# Designing a minibinder against a DUF305 domain-containing protein

The target is a DUF305 domain-containing protein from Acrocarpospora.

Target sequence: MRRAAIAVILSVLVAGCAKPDPPAAAEPVVSSTFNATDVAWLQLLIPMTEQALALLGSAPQRTSNAQVIQLAATMNGEHTAQLTQLRELLRRAGVPETDIHDGHDLPGIVTPDDLLIVNKTTGATFDRLFAEHVSDYLRQSVLVAKGEQTSGADRETKAFAVTMAKARTDELAELTKNGWL

Starting binder sequence: MDERLRRFAEEIERAIAEASSPSTSPRERRRYLREVQFIFLFYRGNGGPPEAVARYREAIERLER

Predicted structure:
Amino acid sequence: MRRAAIAVILSVLVAGCAKPDPPAAAEPVVSSTFNATDVAWLQLLIPMTEQALALLGSAPQRTSNAQVIQLAATMNGEHTAQLTQLRELLRRAGVPETDIHDGHDLPGIVTPDDLLIVNKTTGATFDRLFAEHVSDYLRQSVLVAKGEQTSGADRETKAFAVTMAKARTDELAELTKNGWL
Amino acid sequence: MDERLRRFAEEIERAIAEASSPSTSPRERRRYLREVQFIFLFYRGNGGPPEAVARYREAIERLER
Repeated sequence: MRRAAIAVILSVLVAGCAKPDPPAAAEPVVSSTFNATDVAWLQLLIPMTEQALALLGSAPQRTSNAQVIQLAATMNGEHTAQLTQLRELLRRAGVPETDIHDGHDLPGIVTPDDLLIVNKTTGATFDRLFAEHVSDYLRQSVLVAKGEQTSGADRETKAFAVTMAKARTDELAELTKNGWL
Repeated sequence: MDERLRRFAEEIERAIAEASSPSTSPRERRRYLREVQFIFLFYRGNGGPPEAVARYREAIERLER
């Protein structure tokens, strides 16, 4: 008969619910491998990608065009994986996520207003607006990644910018080949 | 798009000026510096002239010290 060793887990009861204090107005501490370009690129690409994913996710309810639905599904998977990596890199930088301010006229951003407009459309009208927004998003995300590649300091973030830009360049080329641009 | 680049340049210059103002609080200065860094990514990516890119980089780095 084998006697099973029972591991006794000592549970330490922490008395009271300690509410975290409101975050001080202190500046975030940036990890020493990251520079201001790395941080800006990560803080920009996270909301930029999140807002594009909202558009990609709307396609099945707006169109019956199988090519649009398939492109949206493929990109949704790829860009979700990229978003996970962007968040991990920003976590390593030690800096919080940030919003994109409404007052900026930044190309390639799928704004909440853009999404509202596109999601009032269906069929061929949706397909055209979808392709216009997705192509601008892809193009601008590739262009801003060049700044990270040349001026960033964190080697892993720069390497990811190369990988992500290549993947998105291939997606943009597919849109152009299919005549959507 | 010369017009888009012109608007980026105007926004960069405005944000630098605001961050440089003696009356700008440290919190506001950090906000302007973050904003200018976003716009600068687009400026470089959309073909901002190398001389202007170098000038803006130097100004931003000076403010970050």

All structures and binding effects described here are computed predictions, not laboratory measurements.

## The binder's second helix and the target's helices

Q: Does the Gln37Phe variant retain, exceed or fall short of the predicted binding of the starting design?

A: It falls far short. Gln37, on the binder's second helix, only grazes target Ala36, Thr37 and Ala40, while phenylalanine rests against them. Elsewhere, binder Arg7 loses its salt bridge to target Asp105, and binder Leu41 leaves target Gly147. In this background, the ring may fit only by shifting the binder. The starting design remains the parent, the best design so far, from which the next variant is made.

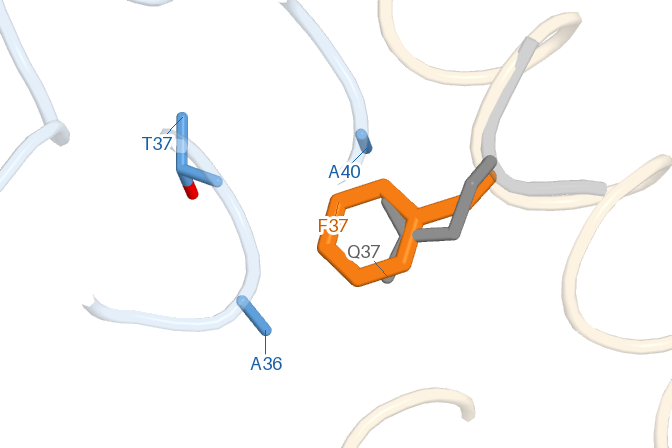
Gln37Phe near target Ala36, Thr37 and Ala40, with the old binder laid onto the new pose, the old side chain gray, the new one orange and target residues blue. Throughout, dashed lines are the polar contacts of just the one model drawn; the discussion ignores those that don't recur across predictions.

Q: Would you expect Arg4Leu/Arg7His/Leu41Val/Asn46Tyr to loosen the binder's hold?

A: Yes, the predicted hold loosens greatly, and the parent stays. In the parent, Arg4 lies against target Pro107, Arg7 pairs with target Asp105, Leu41 sits among target Ala40, Trp41, Val144 and Gly147, and Asn46 hydrogen-bonds to target Gln140. The variant cannot be placed reliably, so its contacts are unknown. Disturbing all these sites together may leave too little to orient it.

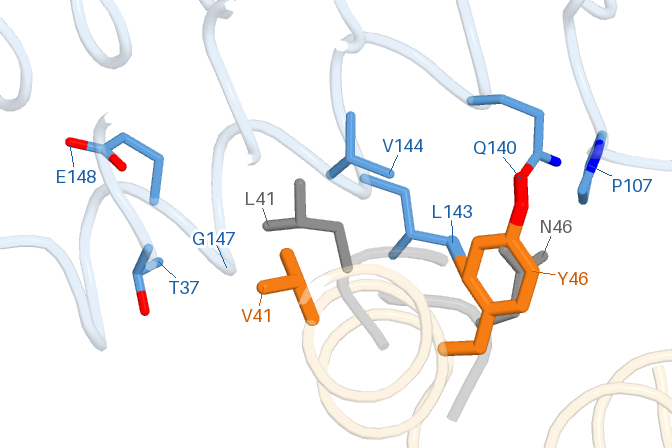
Leu41Val and Asn46Tyr, with target residues including Thr37, Gln140, Val144 and Gly147.

Q: Would Leu41Phe tighten or loosen the grip on the target?

A: It is predicted to tighten it. Binder Phe41 keeps leucine's contacts with target Ala40, Trp41, Val144 and Gly147, and also reaches target Thr37 and Leu44. Binder Arg44 now settles against target Gly147 and Thr150. The broad ring probably fills this largely nonpolar space between target helices more completely. This variant becomes the parent.

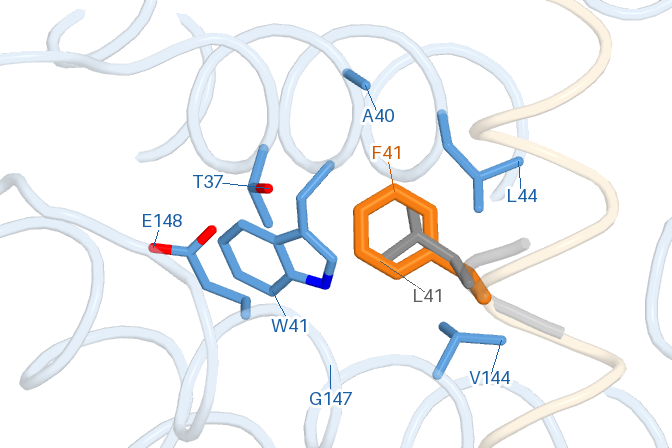
Leu41Phe among target Thr37, Ala40, Trp41, Leu44, Val144 and Gly147.

Q: Does Phe8Leu/Glu11Lys/Arg29Lys/Arg44Glu improve recognition of the target?

A: Yes, predicted recognition improves. Binder Leu8 meets target Pro107 more lightly than phenylalanine does, position 11 brushes target Asp105 instead of His104, and position 29 has no lasting contact either way. Binder Glu44 gives up arginine's hydrogen bond to target Ser151 and only skims target Gly147.

The gains appear elsewhere: binder Ile39 reaches target Leu106, and binder Phe42 reaches target Met48. Lighter contacts at the edges may let the second helix seat better, though no single mutation can take the credit. All four are carried into the new parent.

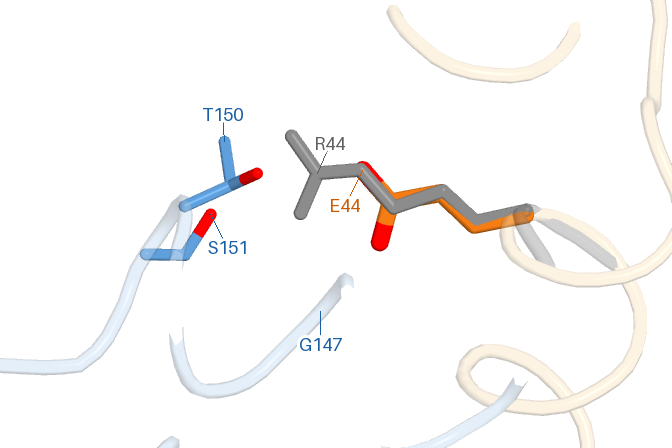
Arg44Glu beside target Gly147, Thr150 and Ser151.

## The aromatic cluster and its neighbours

Q: What would you expect from Leu8Phe/Arg34Val/Phe38Gly/Phe42Tyr?

A: Expect much weaker binding, so the parent stays. Binder Phe38 covers target Ala40, Gln43, Leu44 and Thr98; glycine loses nearly all of this and also tends to destabilize helices. Binder Tyr42 hydrogen-bonds to the backbone of target Pro107 but misses target Met48. Binder Phe8 regains target Pro107 and binder Val34 adds target Ile100, yet these gains apparently cannot replace the central packing.

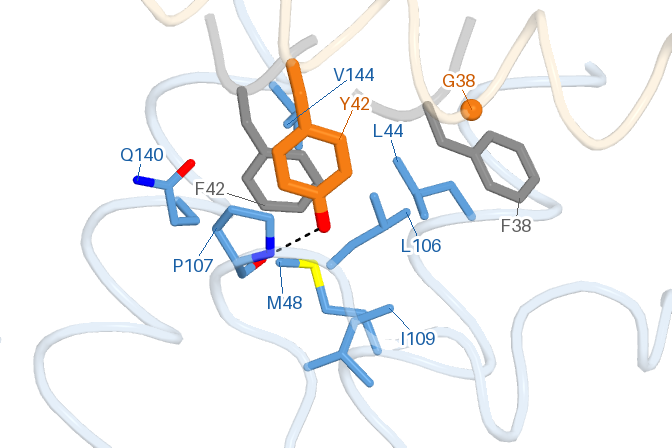
Phe42Tyr and Phe38Gly, with target Leu44, Met48, Leu106, Pro107 and Val144.

Q: Is Lys11His/Gln37Asn/Glu44Ala/Glu64Ala likely to hurt the interaction?

A: Yes, it is predicted to hurt badly, and the variant is dropped. Binder Asn37 still lies against target Ala40, and position 11 stays marginal. Binder Ala44 loses a faint touch on target Gly147, and binder Ala64 loses target Ala36. These small changes do not explain so large a drop.

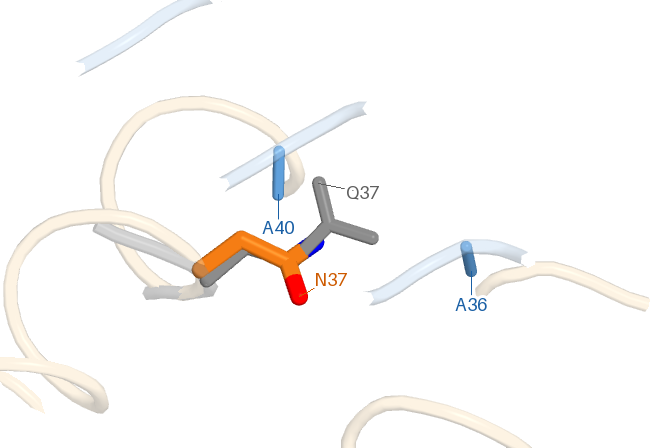
Gln37Asn beside target Ala36 and Ala40.

Q: Does Arg27Glu/Ile39Thr/Ala52Asp/Ala59Glu retain, exceed or fall short of the parent's binding?

A: It roughly retains the predicted binding, and the parent is kept. Binder positions 27, 52 and 59 make no persistent contact before or after, which probably explains why the added negative charge is tolerated. Binder Thr39, branched like isoleucine, still rests on target Leu106.

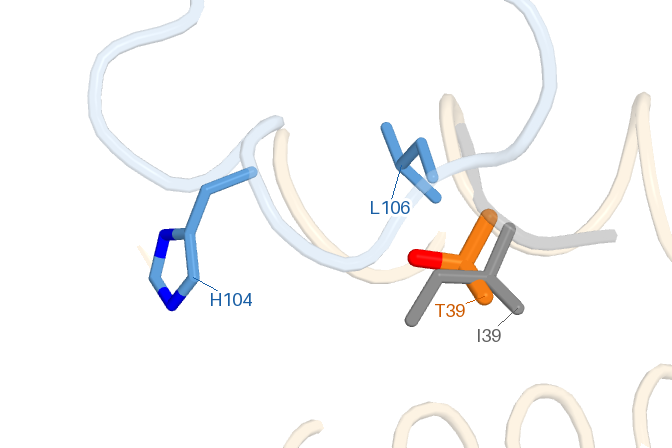
Ile39Thr near target His104 and Leu106.

Q: Would you expect Glu35Ser/Phe41Ile/Phe42Tyr/Asn46Tyr to loosen the hold?

A: Yes, the modelled hold loosens greatly, so none is kept. Binder Ile41 loses the ring's contacts with target Ala40, Leu44 and Gly147. Binder Tyr42 again bonds to the target's Pro107 backbone while losing target Met48. Binder Ser35 gains a hydrogen bond to target His104, and binder Tyr46 keeps one to target Gln140 while adding target Leu143. New polar contacts seem a poor trade for the lost nonpolar packing.

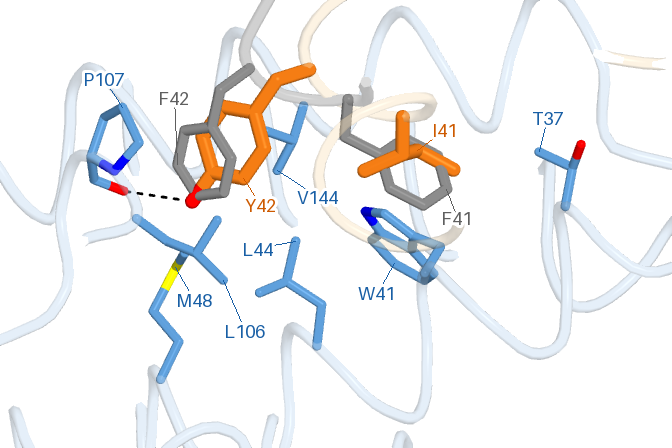
Phe42Tyr and Phe41Ile, with target Trp41, Leu44, Met48, Pro107 and Val144.

Q: Would Arg4Val/Phe42Trp/Asn46Gln/Glu64Ile tighten or loosen the grip?

A: It is predicted to loosen it sharply, and the parent stays. Binder Val4 loses target Pro107, and binder Ile64 only grazes target Ala36. The hydrogen bond to target Gln140 passes from binder position 46 to Trp42, which misses target Met48. Binder Phe38 and Phe41 also lose target Thr98 and Leu44, respectively, suggesting that the bulkier ring may displace its neighbours.

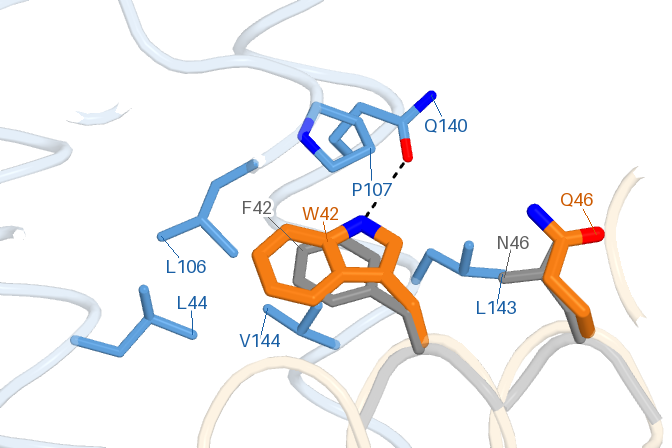
Phe42Trp and Asn46Gln near target Leu44, Pro107, Gln140 and Leu143, with the old binder laid onto the new pose.

Q: Does Phe38Arg/Ile39Trp/Glu44Gln/Glu64Asp improve recognition?

A: No, computed recognition is far worse, and the variant is set aside. Binder Arg38 forms a salt bridge with target Asp102, and binder Trp39 hydrogen-bonds to the same residue. However, position 38 gives up target Ala40, Gln43 and Thr98, and binder Phe42 loses target Met48. Binder Gln44 and Asp64 make only glancing contacts. A flexible, charged side chain probably cannot cover the surface that the flat ring of Phe38 does.

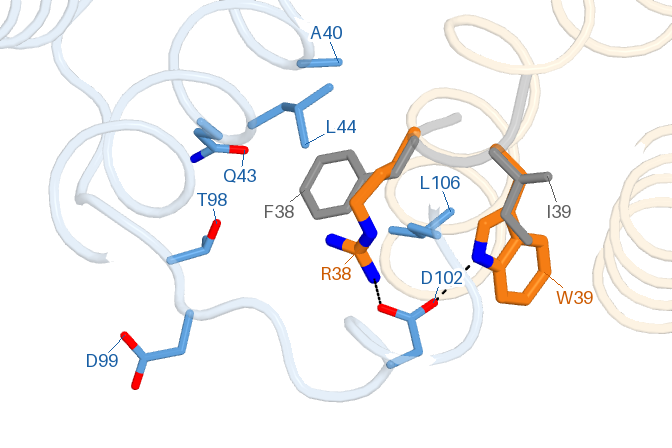
Phe38Arg and Ile39Trp, with target Ala40, Gln43, Leu44, Thr98, Asp102 and Leu106.

Q: What would you expect from Gln37Phe on the current parent?

A: Expect roughly unchanged binding, so glutamine stays. The ring keeps target Ala40 and adds target Ala36, which binder Glu64 releases. Binder Leu8 gains target Pro107 while binder Ile39 loses target Leu106, and these exchanges may cancel. The same mutation is very costly in the starting design, so its effect appears to depend on the surrounding sequence.

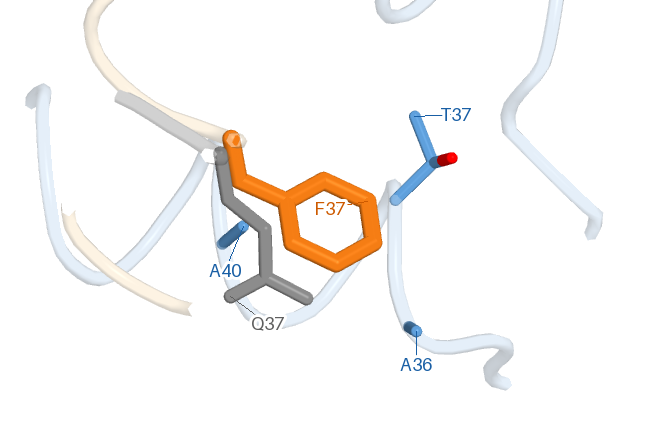
Gln37Phe beside target Ala36, Thr37 and Ala40.

Q: Is Lys11Glu/Arg34Leu/Phe41Leu/Phe42His likely to hurt the interaction?

A: Yes, the predicted loss is large, and the parent stands. Returning binder position 41 to leucine surrenders target Thr37 and Leu44. Binder His42 bonds to the target's Pro107 backbone but loses target Met48 and Gln140; a smaller, polar ring probably suits this hydrophobic site poorly. Binder Leu34 moves from target Thr98 to Ile100, and binder Glu11 no longer brushes the like-charged target Asp105.

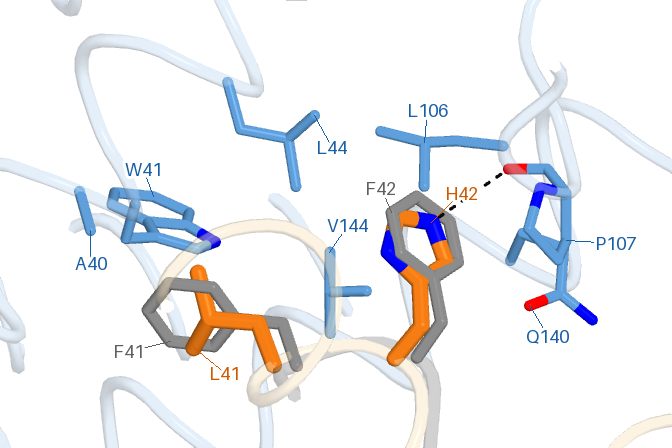
Phe41Leu and Phe42His, with target Ala40, Trp41, Leu44, Pro107 and Val144.

## The rim of the interface

Q: Does Ile39Ala retain, exceed or fall short of the parent's binding?

A: It retains about the same predicted binding, leaving the parent in place. Alanine hardly reaches target Leu106, where isoleucine packs, but binder Lys11 now meets that residue and binder Leu8 meets target Pro107. The first helix may be compensating along this target loop.

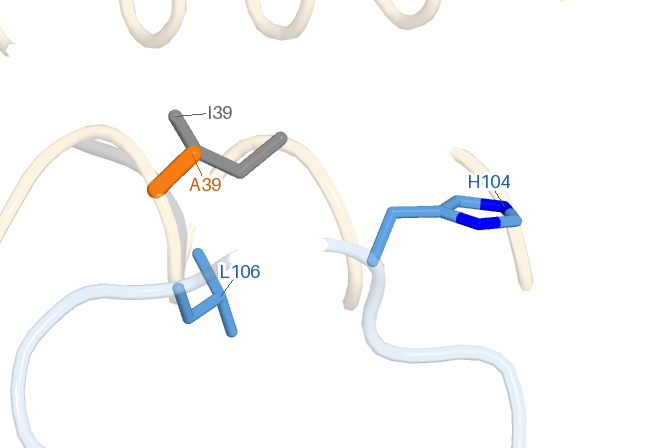
Ile39Ala near target His104 and Leu106.

Q: Would you expect Leu8Asn/Gln37Gly/Glu44Phe/Asn46Ile to loosen the hold?

A: Yes, the predicted hold is far looser, and the variant is dropped. No dependable bound arrangement emerges, so explanations are tentative. The side chain of binder Ile46 cannot reproduce asparagine's hydrogen bond to target Gln140. Binder Gly37 removes the side chain resting on target Ala40 and may weaken the helix. Positions 8 and 44 touch only lightly in the parent.

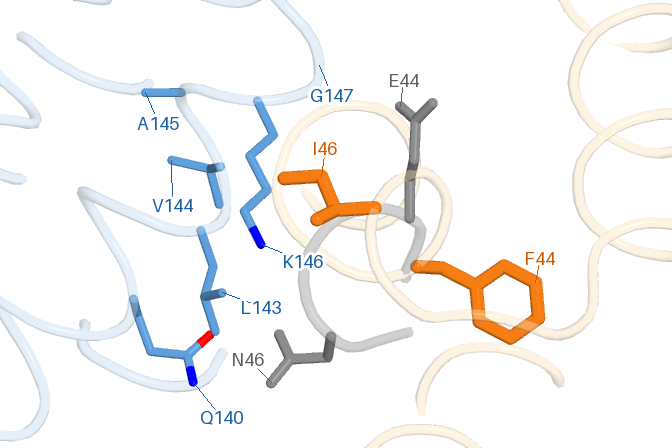
Asn46Ile and Glu44Phe near target Gln140, Leu143, Val144 and Gly147, with the variant laid onto the parent's pose.

Q: Would Glu64Ile tighten or loosen the grip?

A: Neither, by prediction, so glutamate stays. On the binder's third helix, both side chains lie against target Ala36. Touching that small methyl group apparently does not depend on charge.

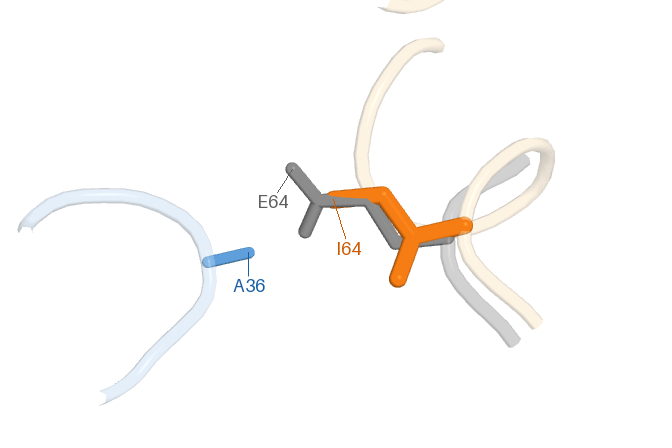
Glu64Ile beside target Ala36.

Q: Does Glu64Leu improve recognition?

A: No, modelled recognition is essentially unaffected, and the parent is kept. Leucine touches target Ala36 more faintly than glutamate does, suggesting that this contact contributes little.

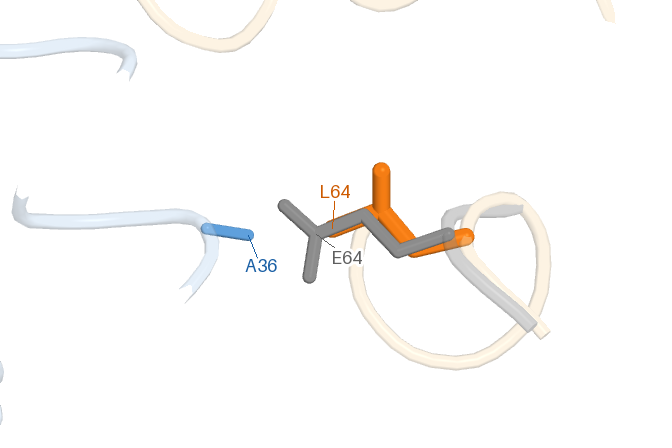
Glu64Leu beside target Ala36.

Q: What would you expect from Leu8Val?

A: Expect weaker binding, so leucine stays. Binder Leu8 skims target Leu106 and Pro107, whereas the shorter valine keeps no stable contact. Binder Arg4 also loses target Pro107, and binder Phe42 loses target Met48. Leucine may help position these side chains, a role that valine, which is less suited to helices, fills less well.

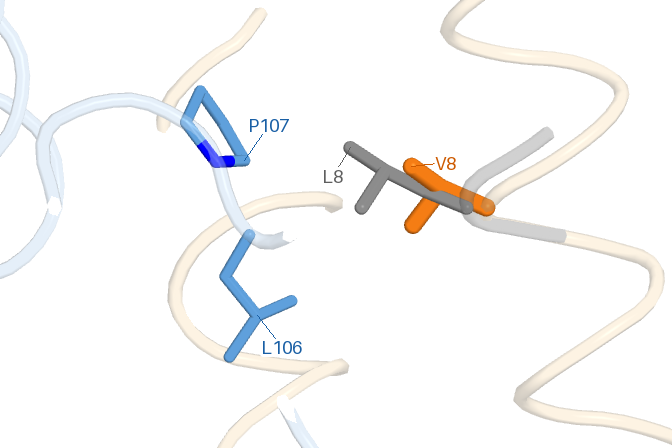
Leu8Val near target Leu106 and Pro107.

## The whole interface

The best design carries Phe8Leu/Glu11Lys/Arg29Lys/Leu41Phe/Arg44Glu. Its predicted binding is far better than the starting design's, and its interface is modelled with confidence.

Final binder sequence: MDERLRRLAEKIERAIAEASSPSTSPREKRRYLREVQFIFFFYEGNGGPPEAVARYREAIERLER

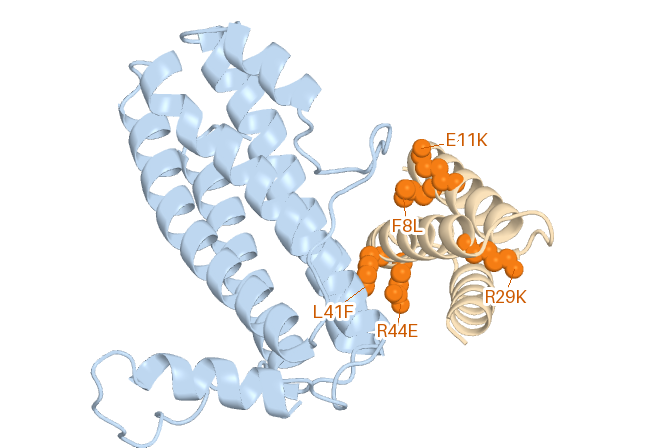
The final complex, with the target pale blue, the binder pale orange and side chains that differ from the start as orange spheres.

The predictions favor three phenylalanines on the binder's second helix, gathered around target Leu44. Phe38 extends toward target Ala40, Gln43 and Thr98, Phe41 lies by target Trp41 and Val144, and Phe42 spans target Met48, Leu106 and Pro107. Only the benefit of Phe41 is isolated by a single mutation; the evidence for the other two comes from combined changes.

Around this core, the favored design has Leu8, Arg4 against target Pro107, and Asn46 hydrogen-bonded to target Gln140, although the latter two are never changed alone. Binder position 39 tolerates smaller side chains, position 64 accepts isoleucine or leucine, and positions 27, 52 and 59 accept acidic residues, all without predicted gain.

The predictions disfavor valine at binder position 8 and variants that shrink, enlarge or add polarity to the central rings, even when new hydrogen bonds or salt bridges form. Phenylalanine at position 37 is neutral at best. Above all, they favor close nonpolar packing that keeps binder Phe42 against target Met48.